# Fitting a nanobody to a greasy patch with charged edges

How do you cover an exposed hydrophobic patch when lysines crowd its rim? Burying methionine, phenylalanine and proline can pay well, but nearby charges and backbone groups need partners if they lose their water. That is the problem posed by this site on a DNA-directed RNA polymerase. Every structure and outcome here comes from a computer model's assessment of the interface, and none is measured.

Target sequence: MDEPIMTKYEYTRIRGIRIQQLIDGMQPFVDYDKDESEENIFIRELKDKKIPLKITRPCGYNKSVDIPVSDMNVERFIN

Starting nanobody: EVQLVESGGGLVQAGGSLRLSCVASGITLSSDALAWYRQPPGNERDWVATIWEDQILYADSVKGRFTVSRDNAKNTLYLQMNSLEPEDTATYYCWDISKQIWGQGTLVTVSS

Predicted starting complex, target first:
Amino acid sequence: MDEPIMTKYEYTRIRGIRIQQLIDGMQPFVDYDKDESEENIFIRELKDKKIPLKITRPCGYNKSVDIPVSDMNVERFIN
Amino acid sequence: EVQLVESGGGLVQAGGSLRLSCVASGITLSSDALAWYRQPPGNERDWVATIWEDQILYADSVKGRFTVSRDNAKNTLYLQMNSLEPEDTATYYCWDISKQIWGQGTLVTVSS
């Protein structure tokens, strides 16, 4: 089964959500330097597949599927 | 209908213990990243703890005193709070991080 590819809209949304969570004090799931920017931490989490969010996509009339961000191809946003 | 419902809050004296529960309906919590937040009176929400996969993370202010667990069969997230201090007074919220769903909150008041 092909790995789902994250769209630009999905990336922008999860980036905003995750960075706000880190600003609010949630501890990251990757190692980080104490003074490191939340942006750098987010990119490392994305690269290491440690973003704890899911994306909801429609999959039929009144139906949807939740896709873990950790299962998605994010290559276009980290290279 | 999708909802998270917290319970177990109340008034407790300093040094006491409480166990909070967060029961989900309309969604399944297994495999989701889940968190507890708290909002002290007149202040912003603060992160308390997160459980995701085999990792459990705690804010420094609660380490050693609070324990998070979940029971997937009961679709329930728990927060065991020991050695409570007046500074722990807040409305406690559970949060399904993966799906971005908040509970309604349960009030914990710790008196000196």
């Amino acid at each position: 089964m092909d790995e789902p590819i994250m769209t630009k809209y999905e990336y922008t949304r999860i980036r905003g959500i995750r960075i706000q969570q880190l600003i609010d004090g949630m501890q990251p799931f990757v190692d980080y330097d104490k003074d490191e920017s939340e942006e750098n931490i987010f990119i490392r989490e994305l690269k290491d597949k440690k973003i704890p969010l899911k994306i909801t996509r429609p999959c039929g009339y009144n139906k949807s599927v939740d896709i873990p961000v950790s299962d998605m191809n994010v290559e276009r946003f980290i290279n | 209908e999708v909802q998270l419902v917290e319970s177990g809050g109340g008034l407790v004296q300093a040094g006491g213990s409480l166990r909070l529960s967060c029961v989900a309906s309309g969604i399944t919590l297994s495999s989701d990243a889940l968190a507890w937040y708290r909002q002290p009176p007149g202040n912003e929400r603060d992160w308390v703890a997160t459980i995701w996969e085999d990792q459990i993370l705690y804010a420094d202010s609660v380490k050693g005193r609070f324990t998070v667990s979940r029971d997937n069969a009961k679709n329930t997230l728990y927060l065991q709070m020991n050695s409570l201090e007046p500074e722990d007074t807040a409305t406690y919220y559970c949060w399904d991080i993966s799906k971005q769903i908040w509970g309604q909150g349960t009030l914990v008041t710790v008196s000196s």

Both chains are numbered sequentially, without an antibody numbering scheme. The site includes two target loops, G25 to F29 and K49 to L53, followed by a strand carrying K54. Changes are always in the binder, and each mutant is built on and compared with the incumbent, the best design so far.

## CDR3 and the strand edge

The first mutant is S31Y/I97D/S98A/K99D. Binder S31 hydrogen-bonds to target K54, I97 rests on M26 and P52, S98 bonds to the backbone of P52 and K54, and K99 sits near K54's like charge. The mutant is predicted to underperform the incumbent by far. The model cannot place it reliably, so its contacts are unknown, but aspartate at 97 plausibly suits a greasy surface poorly.

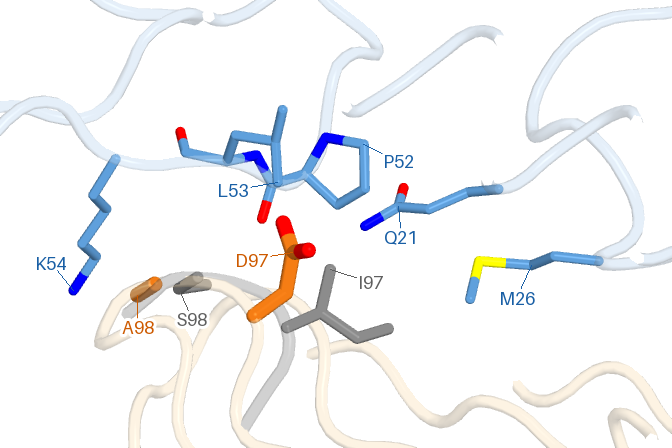
I97D/S98A laid onto the earlier pose near target M26, P52 and K54, with old side chains gray, new ones orange and target residues blue. Each close-up shows one of several predicted models, with close polar atoms joined by dashes; the discussion ignores those that don't recur across predictions.

D32S/T50G/I97Q/S98R alters the same CDR3 pair, along with D32, which forms a salt bridge to target K54, and T50, which touches target F29. The combination is a large predicted setback, with no dependable pose. Trading an acid for a base near K54 may contribute.

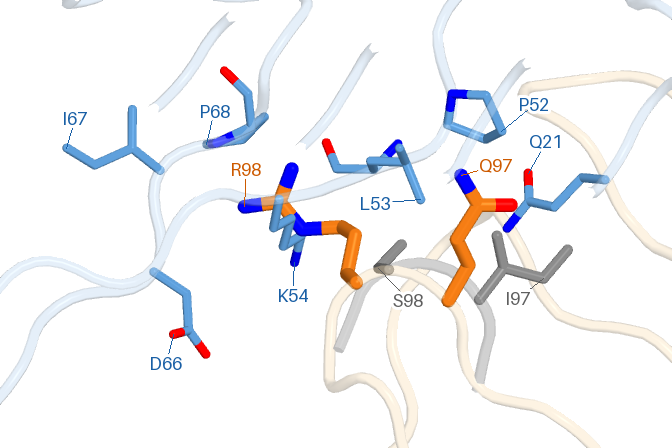
I97Q/S98R laid onto the earlier pose near target P52, K54 and D66.

W52Y/W95M/I97S/S98Y changes that pair again, plus two tryptophans: W52 lies against target F29, K50, I51 and P52, and W95 against Q21 and M26. The modelled complex appears much less stable, and its geometry is uncertain. Shrinking several hydrophobic side chains together probably leaves the patch poorly covered.

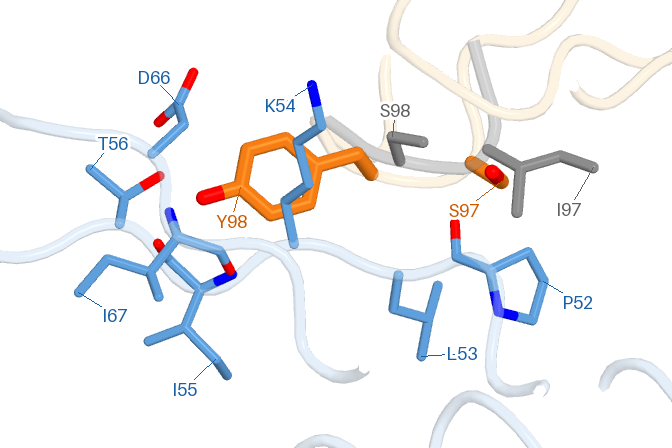
S98Y/I97S laid onto the earlier pose near target P52, L53 and K54.

## Around the target's F29 and K54

T50Y/W52M/S98F/K99E replaces two binder residues touching F29 and two beside K54. Predicted binding gets much worse. No trustworthy pose emerges, though rings at 50 and 98 may be too bulky for spaces that held small side chains.

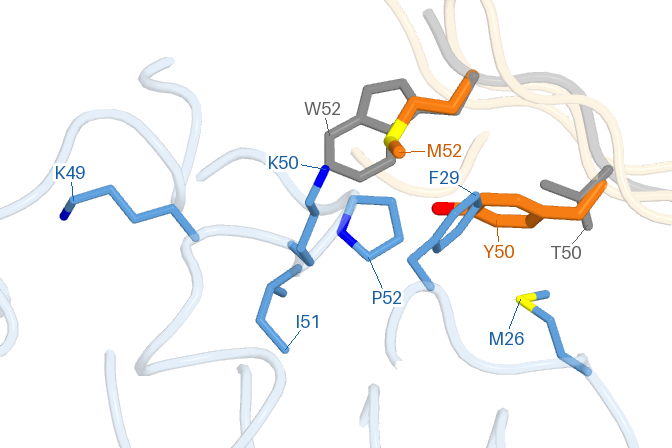
W52M/T50Y laid onto the earlier pose near target F29, K50 and P52.

L57I/I97H changes the leucine lying on target Q27 and F29 and the isoleucine on M26 and P52. Predicted affinity decreases, and the placement is unreliable. The polar histidine is the more drastic substitution, but either could be responsible.

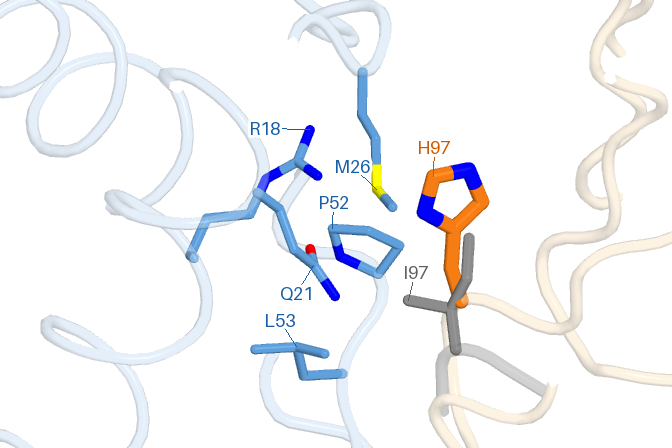
I97H near target Q21, M26 and P52.

D32Y/T50K/L57G/S98P touches D32's salt bridge to K54, two contacts with F29, and S98's backbone pairing. This mutant is expected to fall far short of the incumbent and has no convincing pose. Proline lacks a backbone NH, which could spoil the pairing with the target strand.

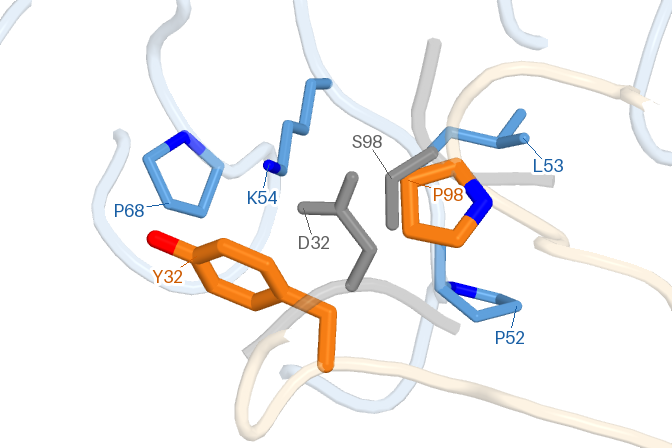
S98P/D32Y near target P52, L53 and K54.

D32N/E53K/L57K/K99R changes both charged neighbours of target K54, the leucine on Q27 and F29, and E53, which has no steady contact. The set is predicted to be neutral, so the incumbent stays. N32 hydrogen-bonds to K54, R99 forms a salt bridge with target D66, and K53 only grazes K49 and S70. K57 keeps leucine's partners, presumably through its hydrocarbon stem.

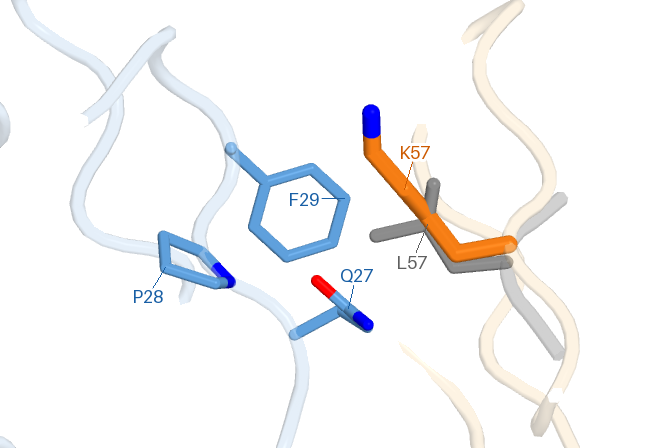
L57K near target Q27, P28 and F29.

## CDR1 and the neighbouring contacts

S31R/D32K/T50V/S98D replaces three polar partners of target K54 and the threonine on F29. The computed complex appears less stable, with no settled pose. Two new positive charges facing a lysine are a likely liability.

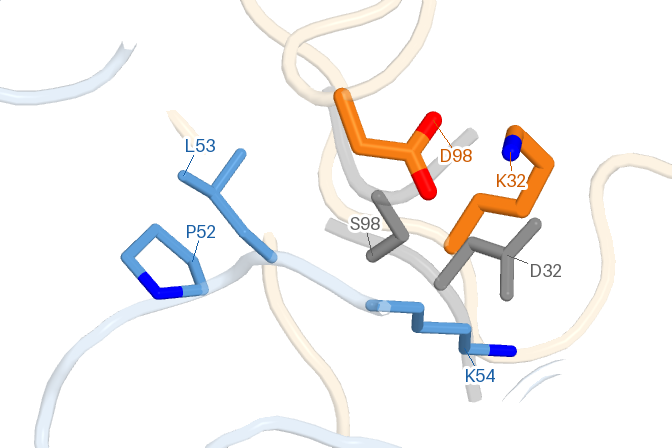
S98D/D32K near target P52, L53 and K54.

S31N/D32E/A33G/W52M varies CDR1's partners for K54, the alanine touching target P52, and the tryptophan spanning both loops. Modelled binding gets much worse. The pose is uncertain, but both A33G and W52M remove material that covered P52.

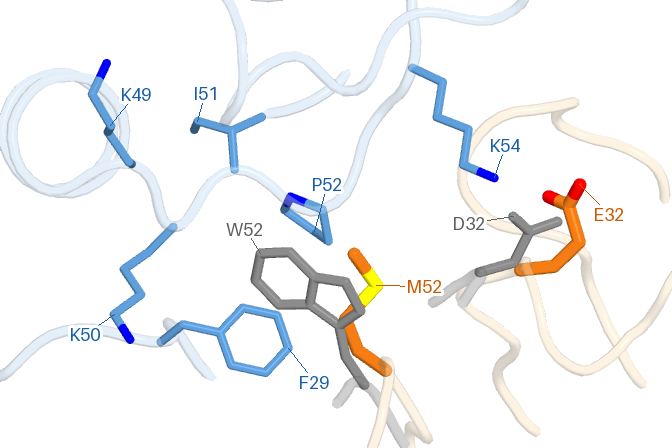
W52M/D32E near target F29, P52 and K54.

D32E/A33D/S98K/Q100T changes the residues around target P52 and K54, plus Q100, which brushes I17, Q21 and L53. Expected affinity drops sharply, and the model finds no reliable arrangement. Aspartate against a proline ring and lysine beside a lysine both look unfavourable.

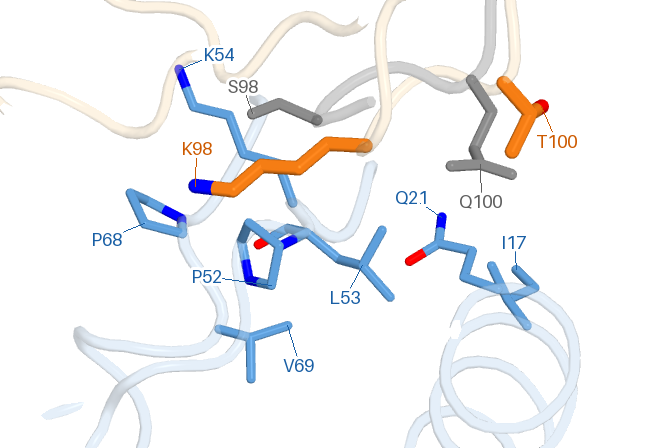
S98K/Q100T laid onto the earlier pose near target I17, Q21 and K54.

## The helix side and the hydrophobic patch

S31E/Q100M replaces a hydrogen-bond partner of K54 and the glutamine skimming the target helix. It is predicted to match the incumbent, which stays. M100 settles against target I17, while E31 hardly reaches K54. A small gain and a small loss may cancel, or neither may matter much.

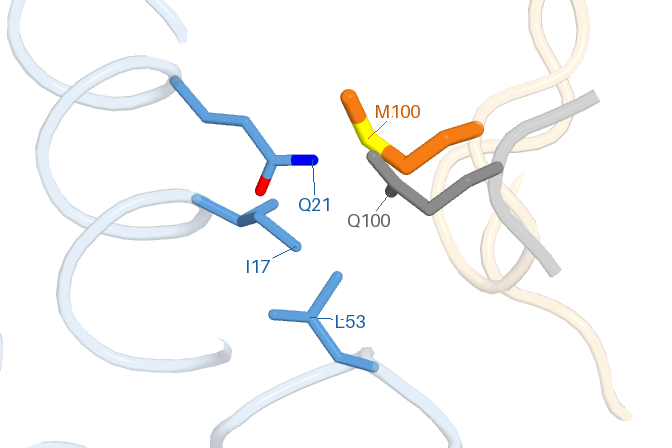
Q100M near target I17, Q21 and L53.

S31T/I97G/K99W/Q100K alters those two positions, the lysine near K54, and the isoleucine on M26 and P52. This is a predicted setback, without a credible pose. Glycine at 97 may both uncover the patch and loosen CDR3.

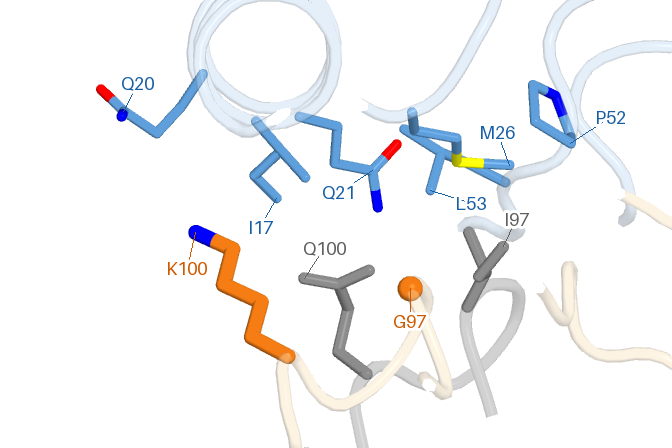
I97G/Q100K near target I17, Q21 and M26.

W52M/L57A shrinks two CDR2 residues that share target F29. The modelled complex appears far less stable and cannot be placed with confidence. All three mutants containing W52M have fared badly, suggesting that a flexible chain cannot replace the broad ring, although the change is never tested alone.

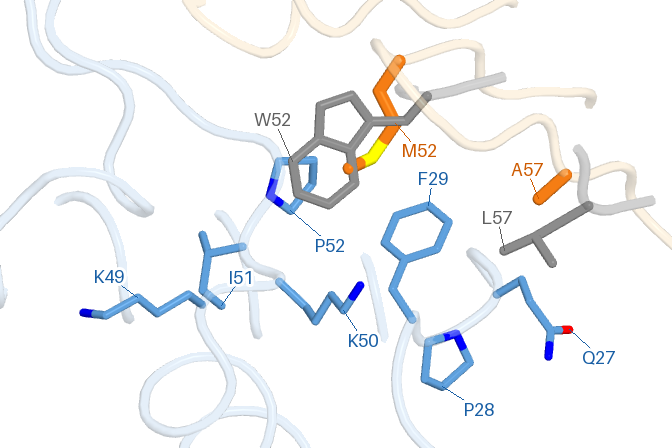
W52M/L57A near target Q27, F29 and P52.

L57K/I97V changes the leucine on Q27 and F29 and trims the isoleucine on M26 and P52 by one carbon. Predicted binding gets better, and this mutant becomes the incumbent. K57 retains both partners, while V97 keeps M26 but leaves P52. Valine may fit more comfortably while staying hydrophobic, but the contacts show no obvious gain, and neither change is isolated.

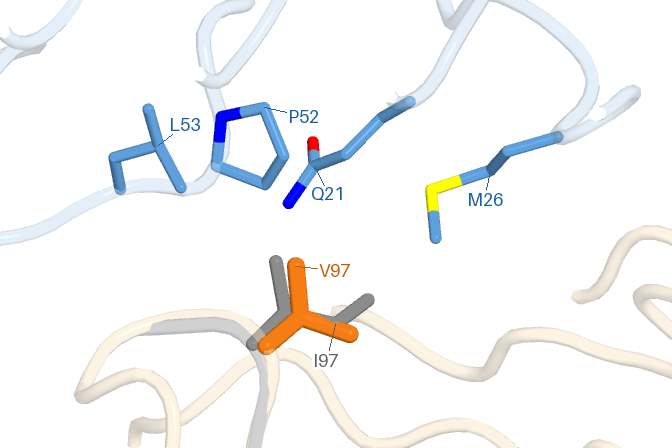
I97V near target Q21, M26 and P52.

## CDR2 and the polar rim

With K57 and V97 carried forward, S31Q/D32N/T50R/Q100A changes the two CDR1 partners of K54, the threonine on F29, and Q100, now resting on target I17. Computed affinity falls steeply, and the pose is unresolved. D32N appeared in a neutral mutant, so a long, charged arginine at 50 is a likelier suspect.

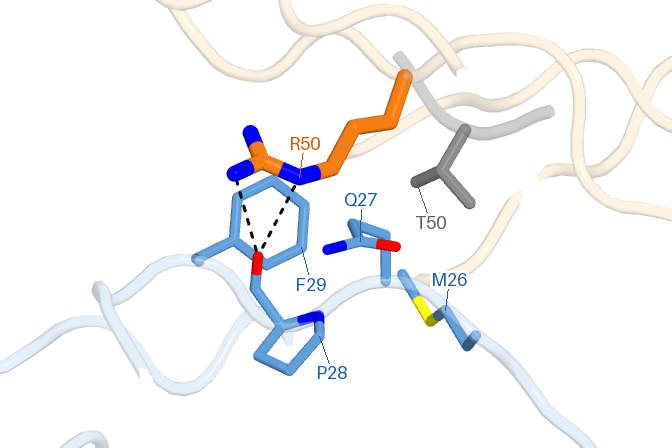
T50R near target M26, Q27 and F29.

K57I/S98T replaces the lysine on Q27 and F29 and the serine bonded to the target backbone. It is predicted to underperform the incumbent. I57 keeps the same partners. T98 still bonds to P52's backbone and touches L53 and K54, but the backbone pairing with K54 disappears. Binder A33 regains P52 while Y37 loses M26, so the extra methyl at 98 may nudge the whole interface.

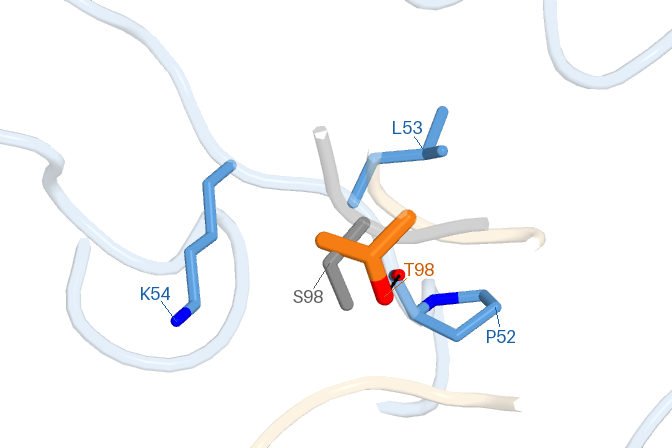
S98T near target P52, L53 and K54.

W52F/Q55E/V97T/K99H changes the tryptophan across both loops, the glutamine on F29, the valine on M26 and the lysine near K54. Together they are a predicted setback. F52 keeps tryptophan's partners, E55 forms a salt bridge to target K50, T97 moves to P52, and H99 only skims K54 and D66. Binder A33, Y37 and W102 gain contacts, but W47 loses G25 and M26, and K57 loses Q27. Poorer packing on that loop may outweigh the new bridge.

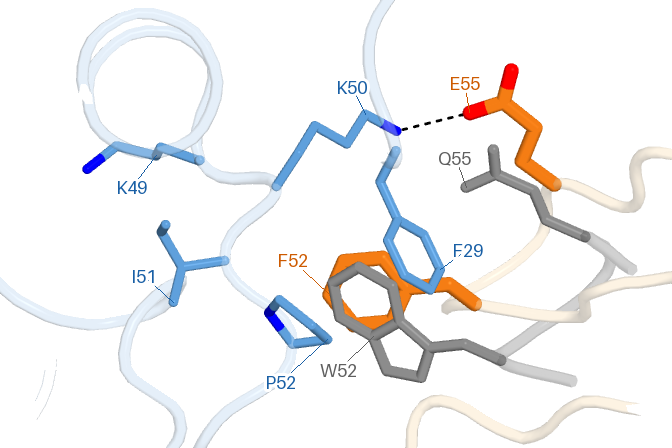
W52F/Q55E near target F29, K50 and P52.

L29V/S31D/D32N/Q55E changes L29, which has no steady contact, the two CDR1 partners of K54, and the glutamine on F29. The modelled complex appears far more stable, making this the new incumbent. E55 bridges to target K50 while still touching F29. N32 and the backbone of D31 hydrogen-bond to K54, and V29 stays off the target.

CDR3 also adjusts: V97's backbone bonds to target Q21, and K99 bonds to T56. S98 trades its earlier contacts with P52 and K54 for a different hydrogen bond to K54's backbone. The K50 bridge plausibly helps, but the previous mutant had it too, so credit belongs to the combination.

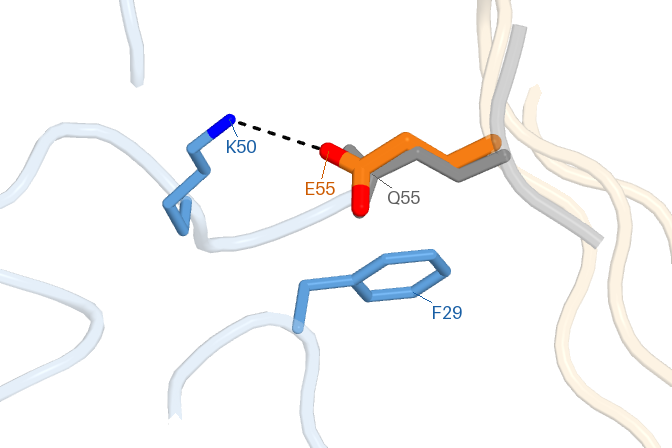
Q55E near target F29 and K50.

## What the target wants

The best design carries L29V/S31D/D32N/Q55E/L57K/I97V and is predicted to bind far better than the starting nanobody, with a confidently modelled interface.

Final nanobody: EVQLVESGGGLVQAGGSLRLSCVASGITVSDNALAWYRQPPGNERDWVATIWEDEIKYADSVKGRFTVSRDNAKNTLYLQMNSLEPEDTATYYCWDVSKQIWGQGTLVTVSS

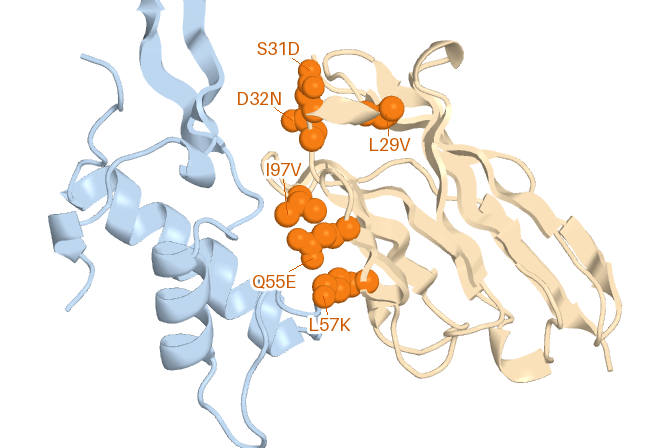
The final complex, with the target pale blue, the binder pale orange and side chains that differ from the start as orange spheres.

The predictions favor a hydrophobic centre. Binder Y37, W47, W95 and a compact V97 cover target M26, while W52 spans F29 and the K50 to P52 loop. Small residues at 33 and 50 complete the packing, and lysine's long stem serves at 57.

At the rim, they favor polar partners: glutamate at 55 for target K50, aspartate and asparagine at 31 and 32 beside K54, serine at 98 against the strand backbone, and lysine at 99, which ends up reaching T56 and D66.

They disfavor mutants that replace W52, T50 or S98, put a polar residue or glycine at 97, or turn 31 and 32 positive. Because the changes always came in groups, these are patterns across mutants, and no single substitution's effect is established.